# Shaping a minibinder against a Rhizobium sugar transferase domain

The target, a nucleotide-diphospho-sugar transferase domain-containing protein from Rhizobium radiobacter: MLWLDTDAVVHDLSVPVTRFFVGEEVFIYASDNPYWRSPFNAGVFICKGILALELMLEWAALYRPDQWEKHGEQWRCRDARWAGPAYEQGSFVINILPKYSQSVLFKQLPWQVLQSPFPLDNSFTLHFAERFKANIGVYCAAFPQTRLAREE

The starting design, a 70-residue minibinder: LTELEPAIHAKAYRELVAAVQPIHDRADRGEISLEEAQRQIDEAAREKAEKYGLDPELTPGSLAAILLIP

Modelled complex:
């Protein structure tokens, strides 16, 4: 399974997701951009099998409804820290990742592979996080979805 | 500045992406700092904007927004 946030895209359509599983890995992720200083970004990850399902259920169970308040039609976190403990990314980094980060079941890829906000030579997916969302339009114009047909 | 032809903007973006790769590679090898890499990327973005007649300060998001720093 490939997970993509709404601001993430597949850049290299020639790469099958199965190519990332070369051993016992069941969960494949990447760090953020070096300036963002997170060992995990929730915008893109790749997983398989029953153990990955169990990890996703464990992660979902970390949700703390008492940290969220409804303001009109929107929900806001009482703890506004960037990617903090109440956010899905922060909860994973604090509670899940330390249990498995040295396991052969988990594989960290370079941030350029999954989480880059712009195309690099080794990018599989791009994540147009935050202000980079403004670039999705020009990216799609510059790298049209038909590039596989033209490359062949 | 008003709307520009999408093909011109896309061409400028492709050229900028190609120019960013060697800057990124030097930073990734530790040959320049992340701050210096960002400065060089910003300079390359201005150069591409000027080459294609785009406003480097008001270009709709794309060329000025290739930043490593959030």
């Amino acid at each position: 399974m490939l997970w993509l946030d709404t601001d993430a895209v597949v850049h290299d359509l020639s790469v099958p997701v199965t190519r990332f599983f070369v051993g016992e890995e069941v969960f494949i992720y990447a760090s953020d951009n070096p300036y963002w200083r997170s060992p995990f970004n929730a915008g893109v990850f790749i997983c398989k099998g029953i153990l990955a399902l169990e990890l996703m259920l464990e992660w979902a169970a970390l949700y703390r409804p008492d940290q969220w308040e409804k303001h009109g039609e929107q929900w806001r976190c009482r703890d506004a820290r960037w990617a903090g403990p109440a956010y899905e990314q922060g909860s994973f980094v604090i509670n899940i990742l330390p249990k498995y980060s040295q396991s052969v079941l988990f594989k960290q890829l370079p941030w350029q592979v999954l989480q880059s906000p712009f195309p690099l030579d080794n990018s599989f997916t791009l994540h147009f996080a935050e202000r980079f969302k403004a670039n999705i339009g020009v990216y799609c114009a510059a790298f049209p979805q038909t590039r596989l047909a033209r490359e062949e | 500045l008003t709307e520009l032809e999408p093909a011109i903007h896309a061409k400028a973006y492709r050229e900028l992406v190609a120019a960013v790769q060697p800057i990124h590679d030097r930073a990734d090898r530790g040959e320049i700092s992340l701050e210096e890499a960002q400065r060089q990327i910003d300079e390359a973005a201005r150069e591409k904007a000027e080459k294609y007649g785009l406003d480097p300060e008001l270009t709709p998001g794309s060329l000025a927004a290739i930043l490593l720093i959030p």

The site combined the target's aromatic side chains Tyr35, Trp111, Phe118, Phe132 and Phe143 with polar ones such as Asn33, Gln112, Asp121, Arg131 and Asn135. The binder's first helix ran from target Ala142 toward Gln112, while its second helix and its tail met target Tyr35.

All structures and outcomes here were computational, with each verdict coming from a predicted interface rather than an assay. Each step mutated the best binder so far, the incumbent, and was compared with it.

## The long loop and the first helix

With S62G swapped in, the binder was predicted to bind much like the incumbent, which stayed. Loop residue Ser62 had made a backbone hydrogen bond to target Asn135 and rested against target Val138. Glycine only grazed target Phe132 and Asn135, so those earlier contacts seemed dispensable.

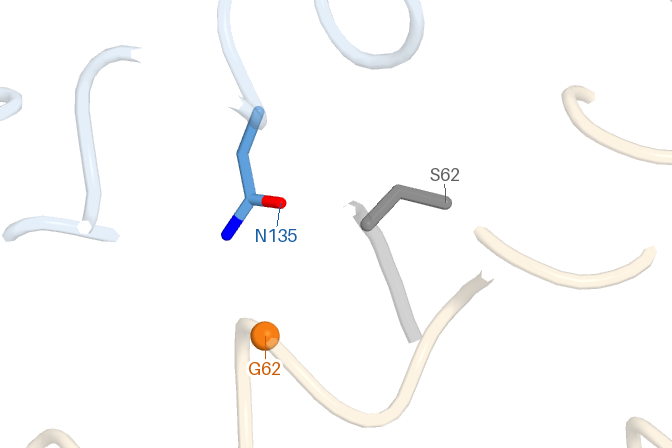
S62G near target Asn135, with the old binder laid onto the new pose; close-ups show old side chains gray, new ones orange and target residues blue. Only one of the repeated predictions is pictured each time, with dashes for its possible hydrogen bonds; the description keeps to bonds found in a majority of the models.

Owing to R14Y+V20F+E35A+I69R, the predicted complex weakened greatly. In the incumbent's first helix, Arg14 had hydrogen-bonded to the backbone of target Ala142 and Val20 had met target Phe118, while Glu35 and Ile69 lay by target Tyr35. The variant had no reliable placement, so no single mutation could be blamed.

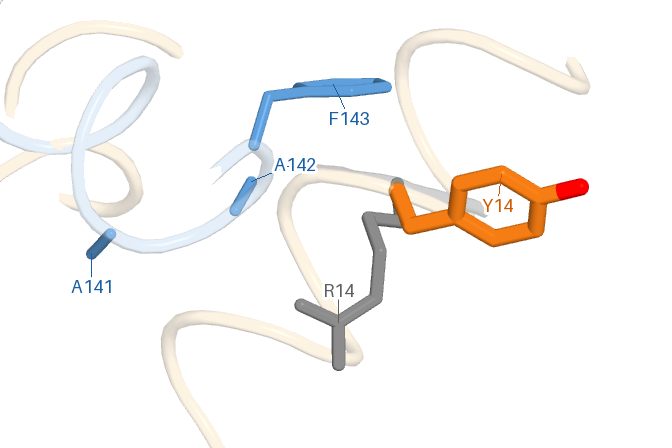
R14Y by target Ala141, Ala142 and Phe143, with the variant laid onto the earlier pose.

I'd call T59V neutral for predicted binding, and it was not kept. Valine replaced threonine's hydroxyl with a methyl group, but neither side chain made lasting contact with the target from this loop position.

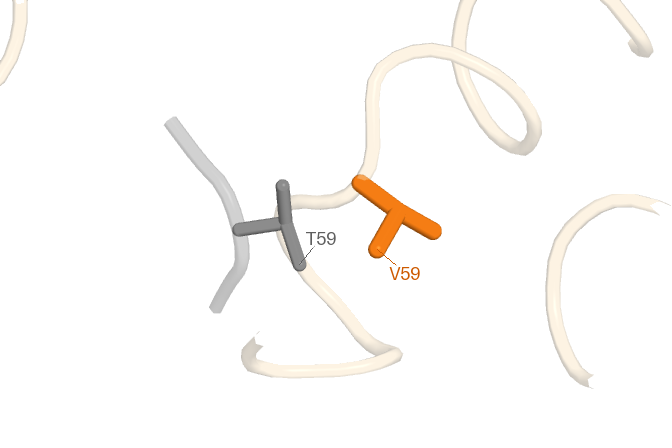
T59V, with no target residue close enough to draw.

Swapped into the incumbent, Q21Y+S62G+L67I severely impaired predicted binding. The binder's Gln21 had lain against target Leu120 and hydrogen-bonded to the backbone of target Asp121, whereas Leu67 only brushed target Asn33. No dependable pose emerged. Since S62G alone had been harmless, the bulky tyrosine was a reasonable but unproven suspect.

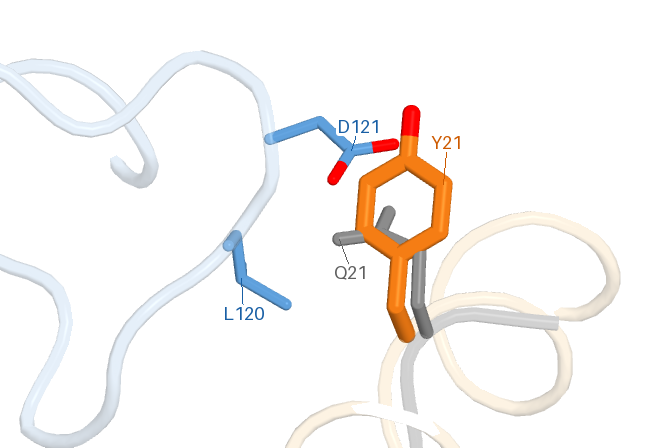
Q21Y by target Leu120 and Asp121, with the variant laid onto the earlier pose.

A64G left the binder's expected strength about level with the incumbent's and was set aside. Neither alanine nor glycine engaged the target from the loop, and the loss of contact between binder His9 and target Val138 had no evident cost.

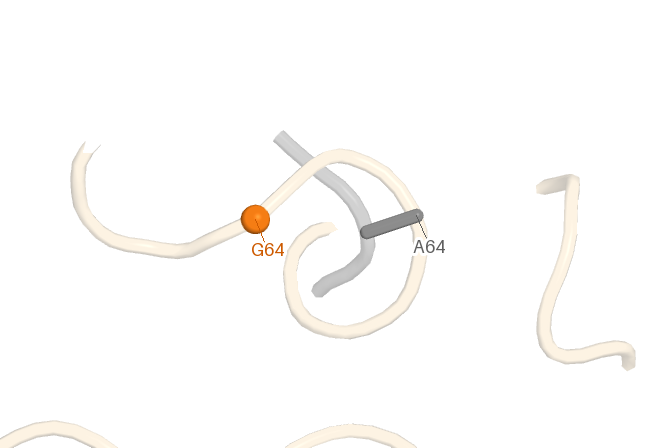
A64G, with the old binder laid onto the new pose and no target residue close enough to draw.

## The strands and the surface around target Phe118 and Phe132

With P56V+T59V+L68R, the modelled complex strengthened, and this became the incumbent. The pose shifted: binder Val59 now met target Phe132, while Arg68 skimmed target Ala134 where Leu68 had leaned on target Tyr35. Val56 made no steady contact. Binder Glu57 gained a salt bridge to target Arg131, and Gly61 a backbone hydrogen bond to target Asn33.

Binder Ala64 now sat against target Phe118 and Phe132, and Ile66 moved from Phe118 toward Arg131. T59V alone had done little, so the gain presumably needed at least one of its companions, perhaps to reseat the loop.

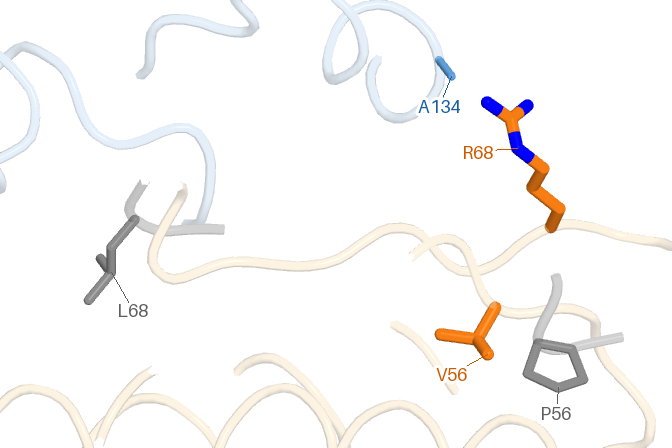
L68R and P56V with target Ala134, the old binder laid onto the new pose.

I'd call R14L+A64M+A65F a heavy loser for predicted binding. Binder Leu14 kept arginine's contacts with target Ala142 and Phe143 but lost its hydrogen bond. Met64 reached further, to target Trp111 and Pro117, and Phe65 retained the backbone bond to target Asn135. However, binder Leu16 left target Phe118, and Asp25 approached the similarly charged target Asp121. The larger loop side chains may have gained contacts at the helix's expense.

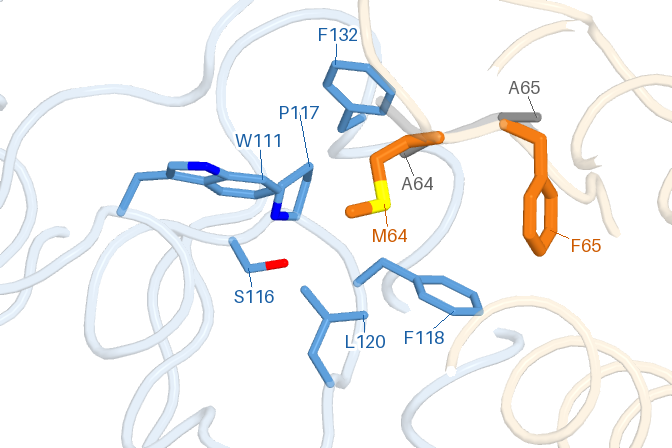
A64M and A65F among target Trp111, Pro117, Phe118 and Phe132.

Introduced into the incumbent, H24M+G61L+I66L reduced predicted binding. Binder Met24 added target Phe118 to histidine's contacts, but Leu61 lost glycine's backbone bond to target Asn33. In the shifted pose, Leu66 abandoned target Arg131 and Asn135 for Asn33, Tyr35 and Phe118, while binder Tyr13 and Leu16 lost Phe118. Glycine permits backbone angles that leucine resists, which might explain the rearrangement, though its role was not isolated.

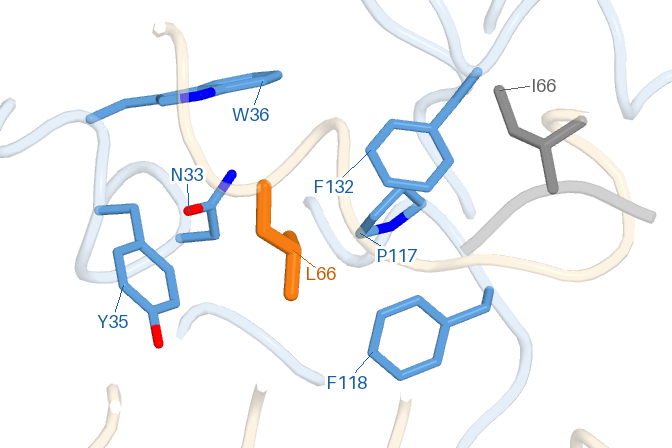
I66L with target Asn33, Tyr35, Phe118 and Phe132, the old binder laid onto the new pose.

Swapping in Y13A+Q21K+S62E+A65V gave a far weaker predicted binder. Its placement became uncertain. Binder Tyr13 had spanned target Phe118, Asn135, Val138, Tyr139, Ala142 and Phe143, a surface alanine could hardly cover. That was a plausible cause, but Gln21, Ser62 and Ala65 had each supplied a hydrogen bond and changed too.

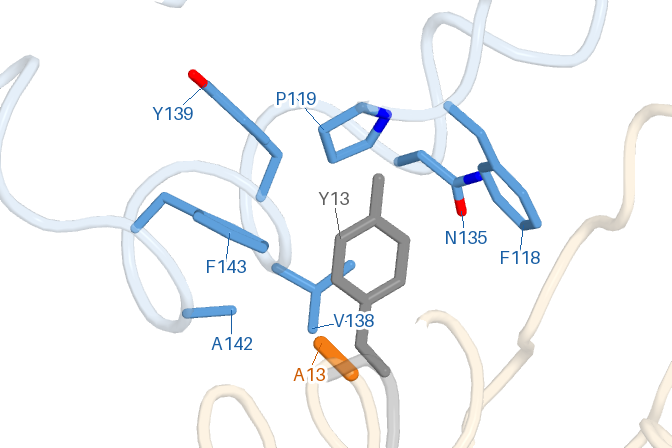
Y13A facing target Phe118, Val138, Tyr139 and Phe143, with the variant laid onto the earlier pose.

Owing to V20M+Q21H+L34I+A64I, the computed complex weakened. Binder Met20 still met target Phe118, His21 hydrogen-bonded to target Pro119 and Asp121, and Ile64 added target Pro117. Ile34, however, lost leucine's hold on target Pro34 and Tyr35. Binder Tyr13 and Leu16 again came away from target Phe118, suggesting that the new contacts did not repay those lost.

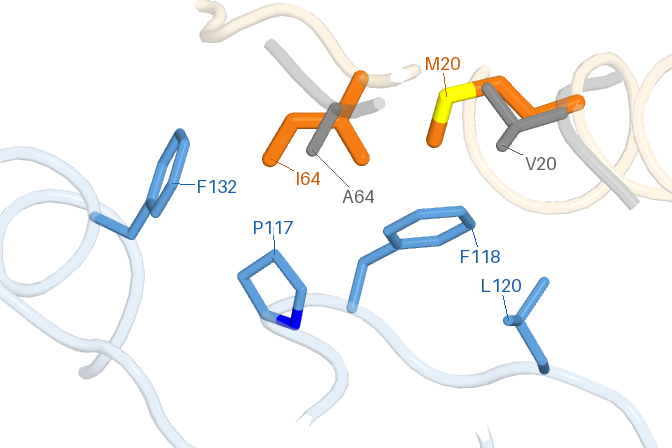
A64I and V20M beside target Pro117, Phe118, Leu120 and Phe132.

I'd call A64G, tried on the reseated loop, neutral for predicted binding, so the incumbent stayed. Alanine had touched target Phe118 and Phe132, whereas glycine merely brushed Phe132. The methyl group apparently contributed little even when in contact.

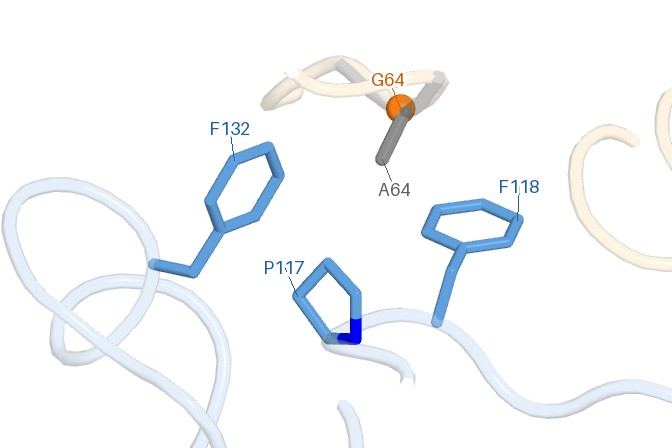
A64G near target Pro117, Phe118 and Phe132.

## The two helices and their target partners

Swapped into the incumbent, A10W+V17M+Q21R+A64M sharply impaired predicted binding. No trustworthy pose remained. Binder Ala10 had fitted against target Ala141 and Ala142, and Val17 against target Pro119 and Phe143. Every replacement was larger, including those at Gln21 and Ala64, so crowding was a plausible explanation.

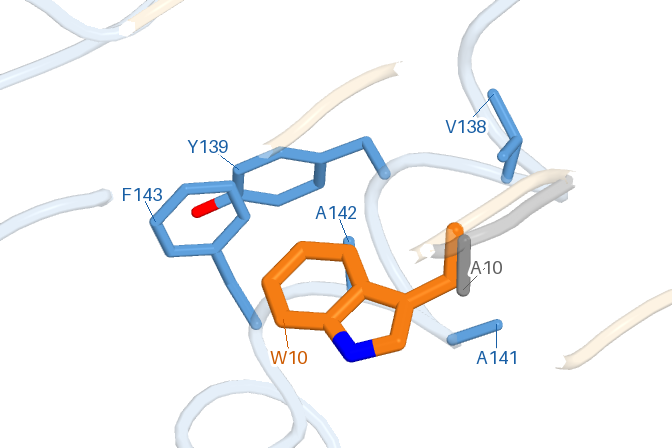
A10W against target Val138, Ala141, Ala142 and Phe143, with the variant laid onto the earlier pose.

With L34Y, the binder was expected to bind about as well as the incumbent, which was retained. On the second helix, tyrosine kept leucine's contacts with target Pro34 and Tyr35. Its backbone bond to Tyr35 disappeared, while neighboring Glu35 settled against that ring. The position evidently had room for an aromatic side chain.

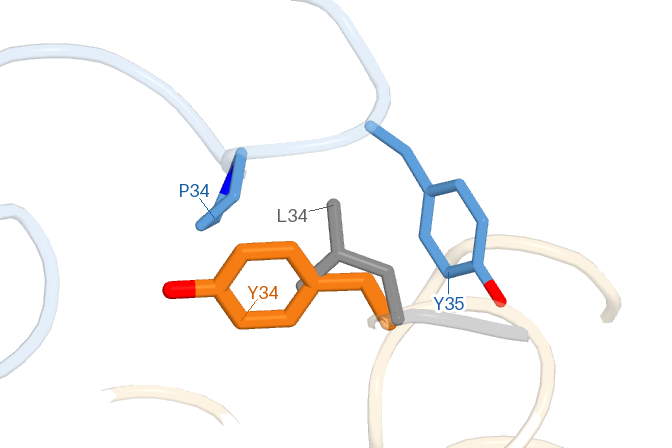
L34Y beside target Pro34 and Tyr35.

Owing to R14L+L34F+A64D, the predicted complex weakened drastically. The model could not place this binder with confidence. Phe34 resembled the tolerated tyrosine, making the other mutations likelier suspects: Leu14 could not form arginine's hydrogen bond to target Ala142, and Asp64 brought a charge to where alanine had faced target Phe118 and Phe132.

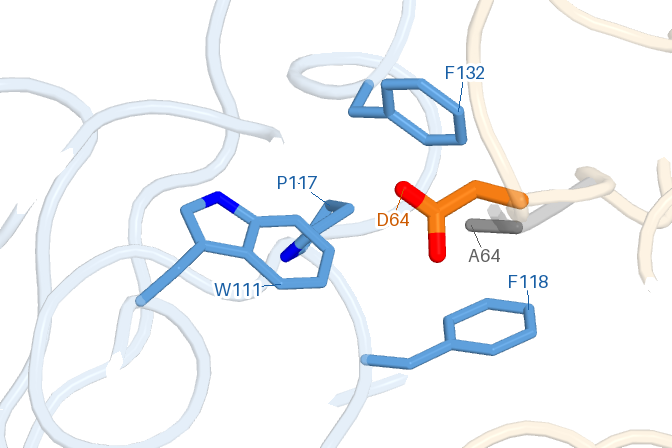
A64D by target Trp111, Pro117, Phe118 and Phe132, with the variant laid onto the earlier pose.

## The N-terminus, the first helix and the loop

I'd call L1S a winner for predicted binding, and it became the incumbent. Neither residue steadily touched the target from the binder's N-terminus. The only new encounter put binder Arg68 near the likewise positive target Arg131, so the contacts did not explain the gain.

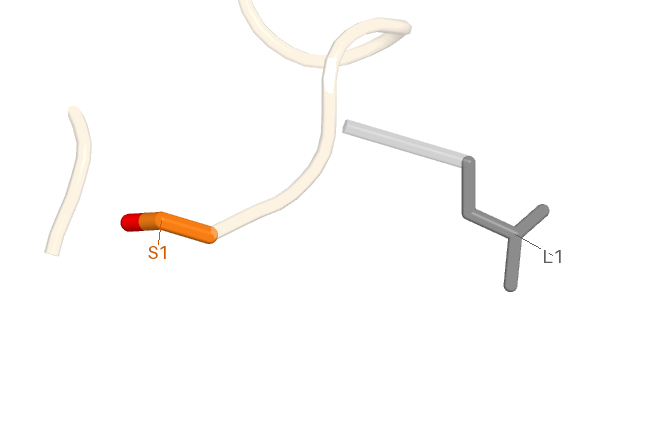
L1S, with the old binder laid onto the new pose and no target residue close enough to draw.

Added to the incumbent, Y13F+D28E+A64G scarcely altered predicted binding and was not kept. Binder Phe13 covered most of tyrosine's surface, trading target Ala142 for Pro119, so the hydroxyl seemed unnecessary. Glu28 preserved aspartate's hydrogen bond to target Gln112, and Gly64 again only skimmed the target's aromatic rings.

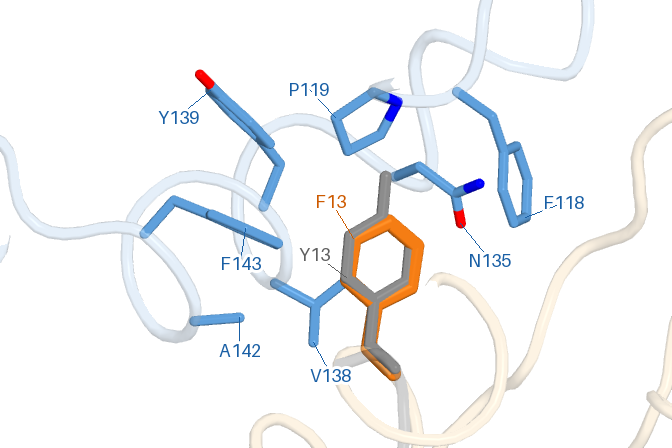
Y13F among target Phe118, Pro119, Asn135, Val138, Tyr139 and Phe143.

Swapping in P6Q+D55E+S62G+A64G produced a stronger predicted binder and a new incumbent. Positions 6 and 55 stayed clear of the target. Binder Gly62 kept serine's backbone bond to target Asn33 but left Phe132, and Gly64 only grazed target Phe118 and Phe132. Binder Ile66 gained target Ala134, while Arg68 moved away from target Arg131.

Each glycine had been neutral alone in earlier designs. Together they might have eased the loop's fit, or replacing Pro6 might have steadied the helix; the step could not separate these possibilities.

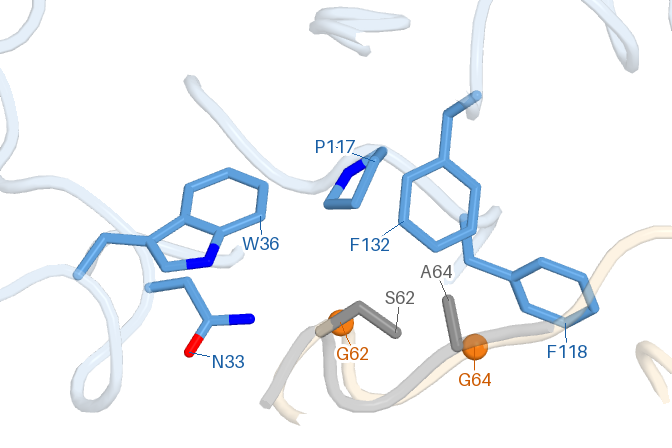
S62G and A64G near target Asn33, Trp36, Phe118 and Phe132.

## The second strand

Owing to L67Y, the modelled complex weakened. Like leucine, tyrosine only brushed target Asn135, so the effect seemed indirect. Although binder His24 gained a hydrogen bond to target Gln112, Glu35 and Gly61 lost their backbone bonds to target Tyr35 and Asn33, respectively, and Ile66 left target Phe132.

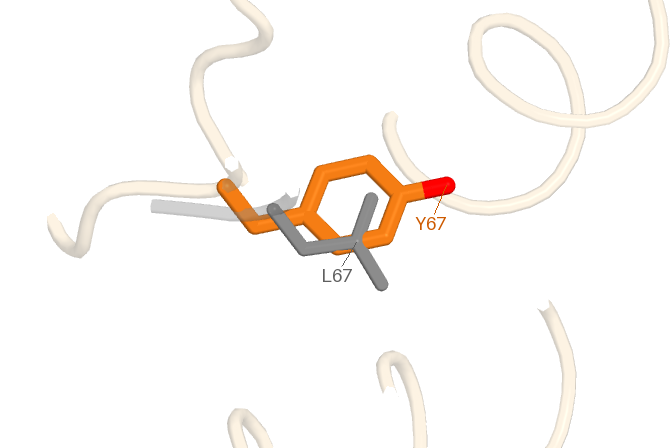
L67Y, with no target residue close enough to draw.

I'd call D28T+G64H+I66M a major loser for predicted binding. Binder Thr28 lost aspartate's hydrogen bond to target Gln112, His64 pressed against target Phe118 and Phe132, and Met66 gave up target Ala134. Binder Tyr13 lost target Pro119 and Asn135, and Val17 lost Phe118. Added loop bulk may again have disturbed the helix, though other mutations accompanied it.

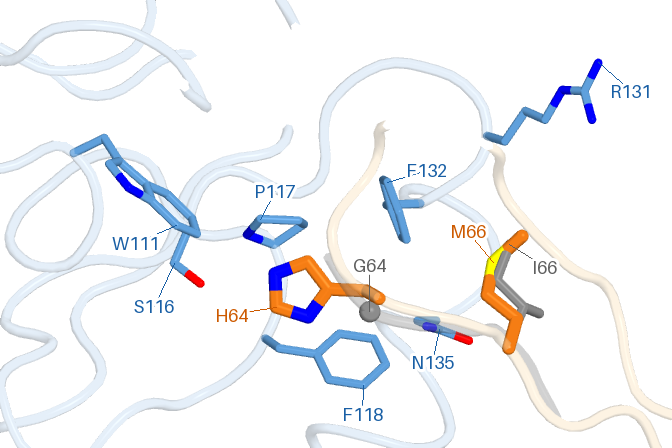
I66M and G64H among target Trp111, Phe118, Arg131, Phe132 and Asn135.

## The whole interface

The best design carried L1S+P6Q+D55E+P56V+T59V+S62G+A64G+L68R. Its modelled interface was confident, and its predicted binding far exceeded the starting design's.

Its sequence: STELEQAIHAKAYRELVAAVQPIHDRADRGEISLEEAQRQIDEAAREKAEKYGLEVELVPGGLGAILRIP

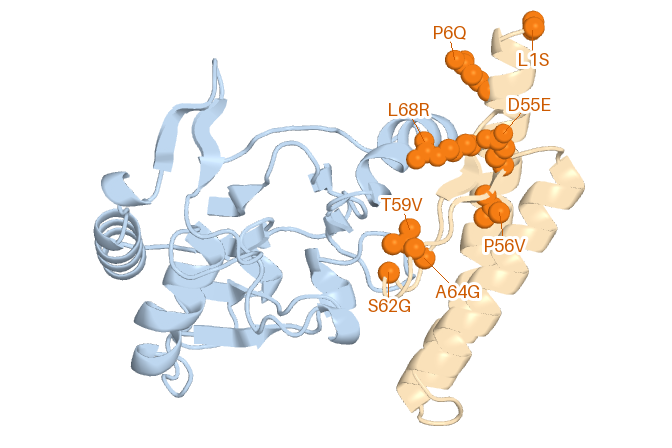
The whole final complex, with the target pale blue, the binder pale orange and side chains differing from the start as orange spheres.

The predictions favored a first helix with a nonpolar face: small Ala10 against target Ala141 and Ala142, an aromatic ring at 13, and Leu16, Val17 and Val20 against target Phe118. Toward its end, Gln21 bonded to target Asp121, His24 met target Trp111 and Leu120, and either acid at 28 reached target Gln112. Leucine or tyrosine at binder position 34 suited target Pro34 and Tyr35.

They also favored a compact binder loop, with glycines at 61, 62 and 64 and backbone bonds to target Asn33 and Asn135. Around it, Glu57 paired with target Arg131, while Val59 and Ile66 covered target Phe132.

The predictions argued against tyrosine at binder position 67 and, less certainly, against anything larger than alanine at 64 or any replacement of Arg14, Gln21 or Ile66. Those latter changes appeared only in losing combinations, so their individual costs remained unknown.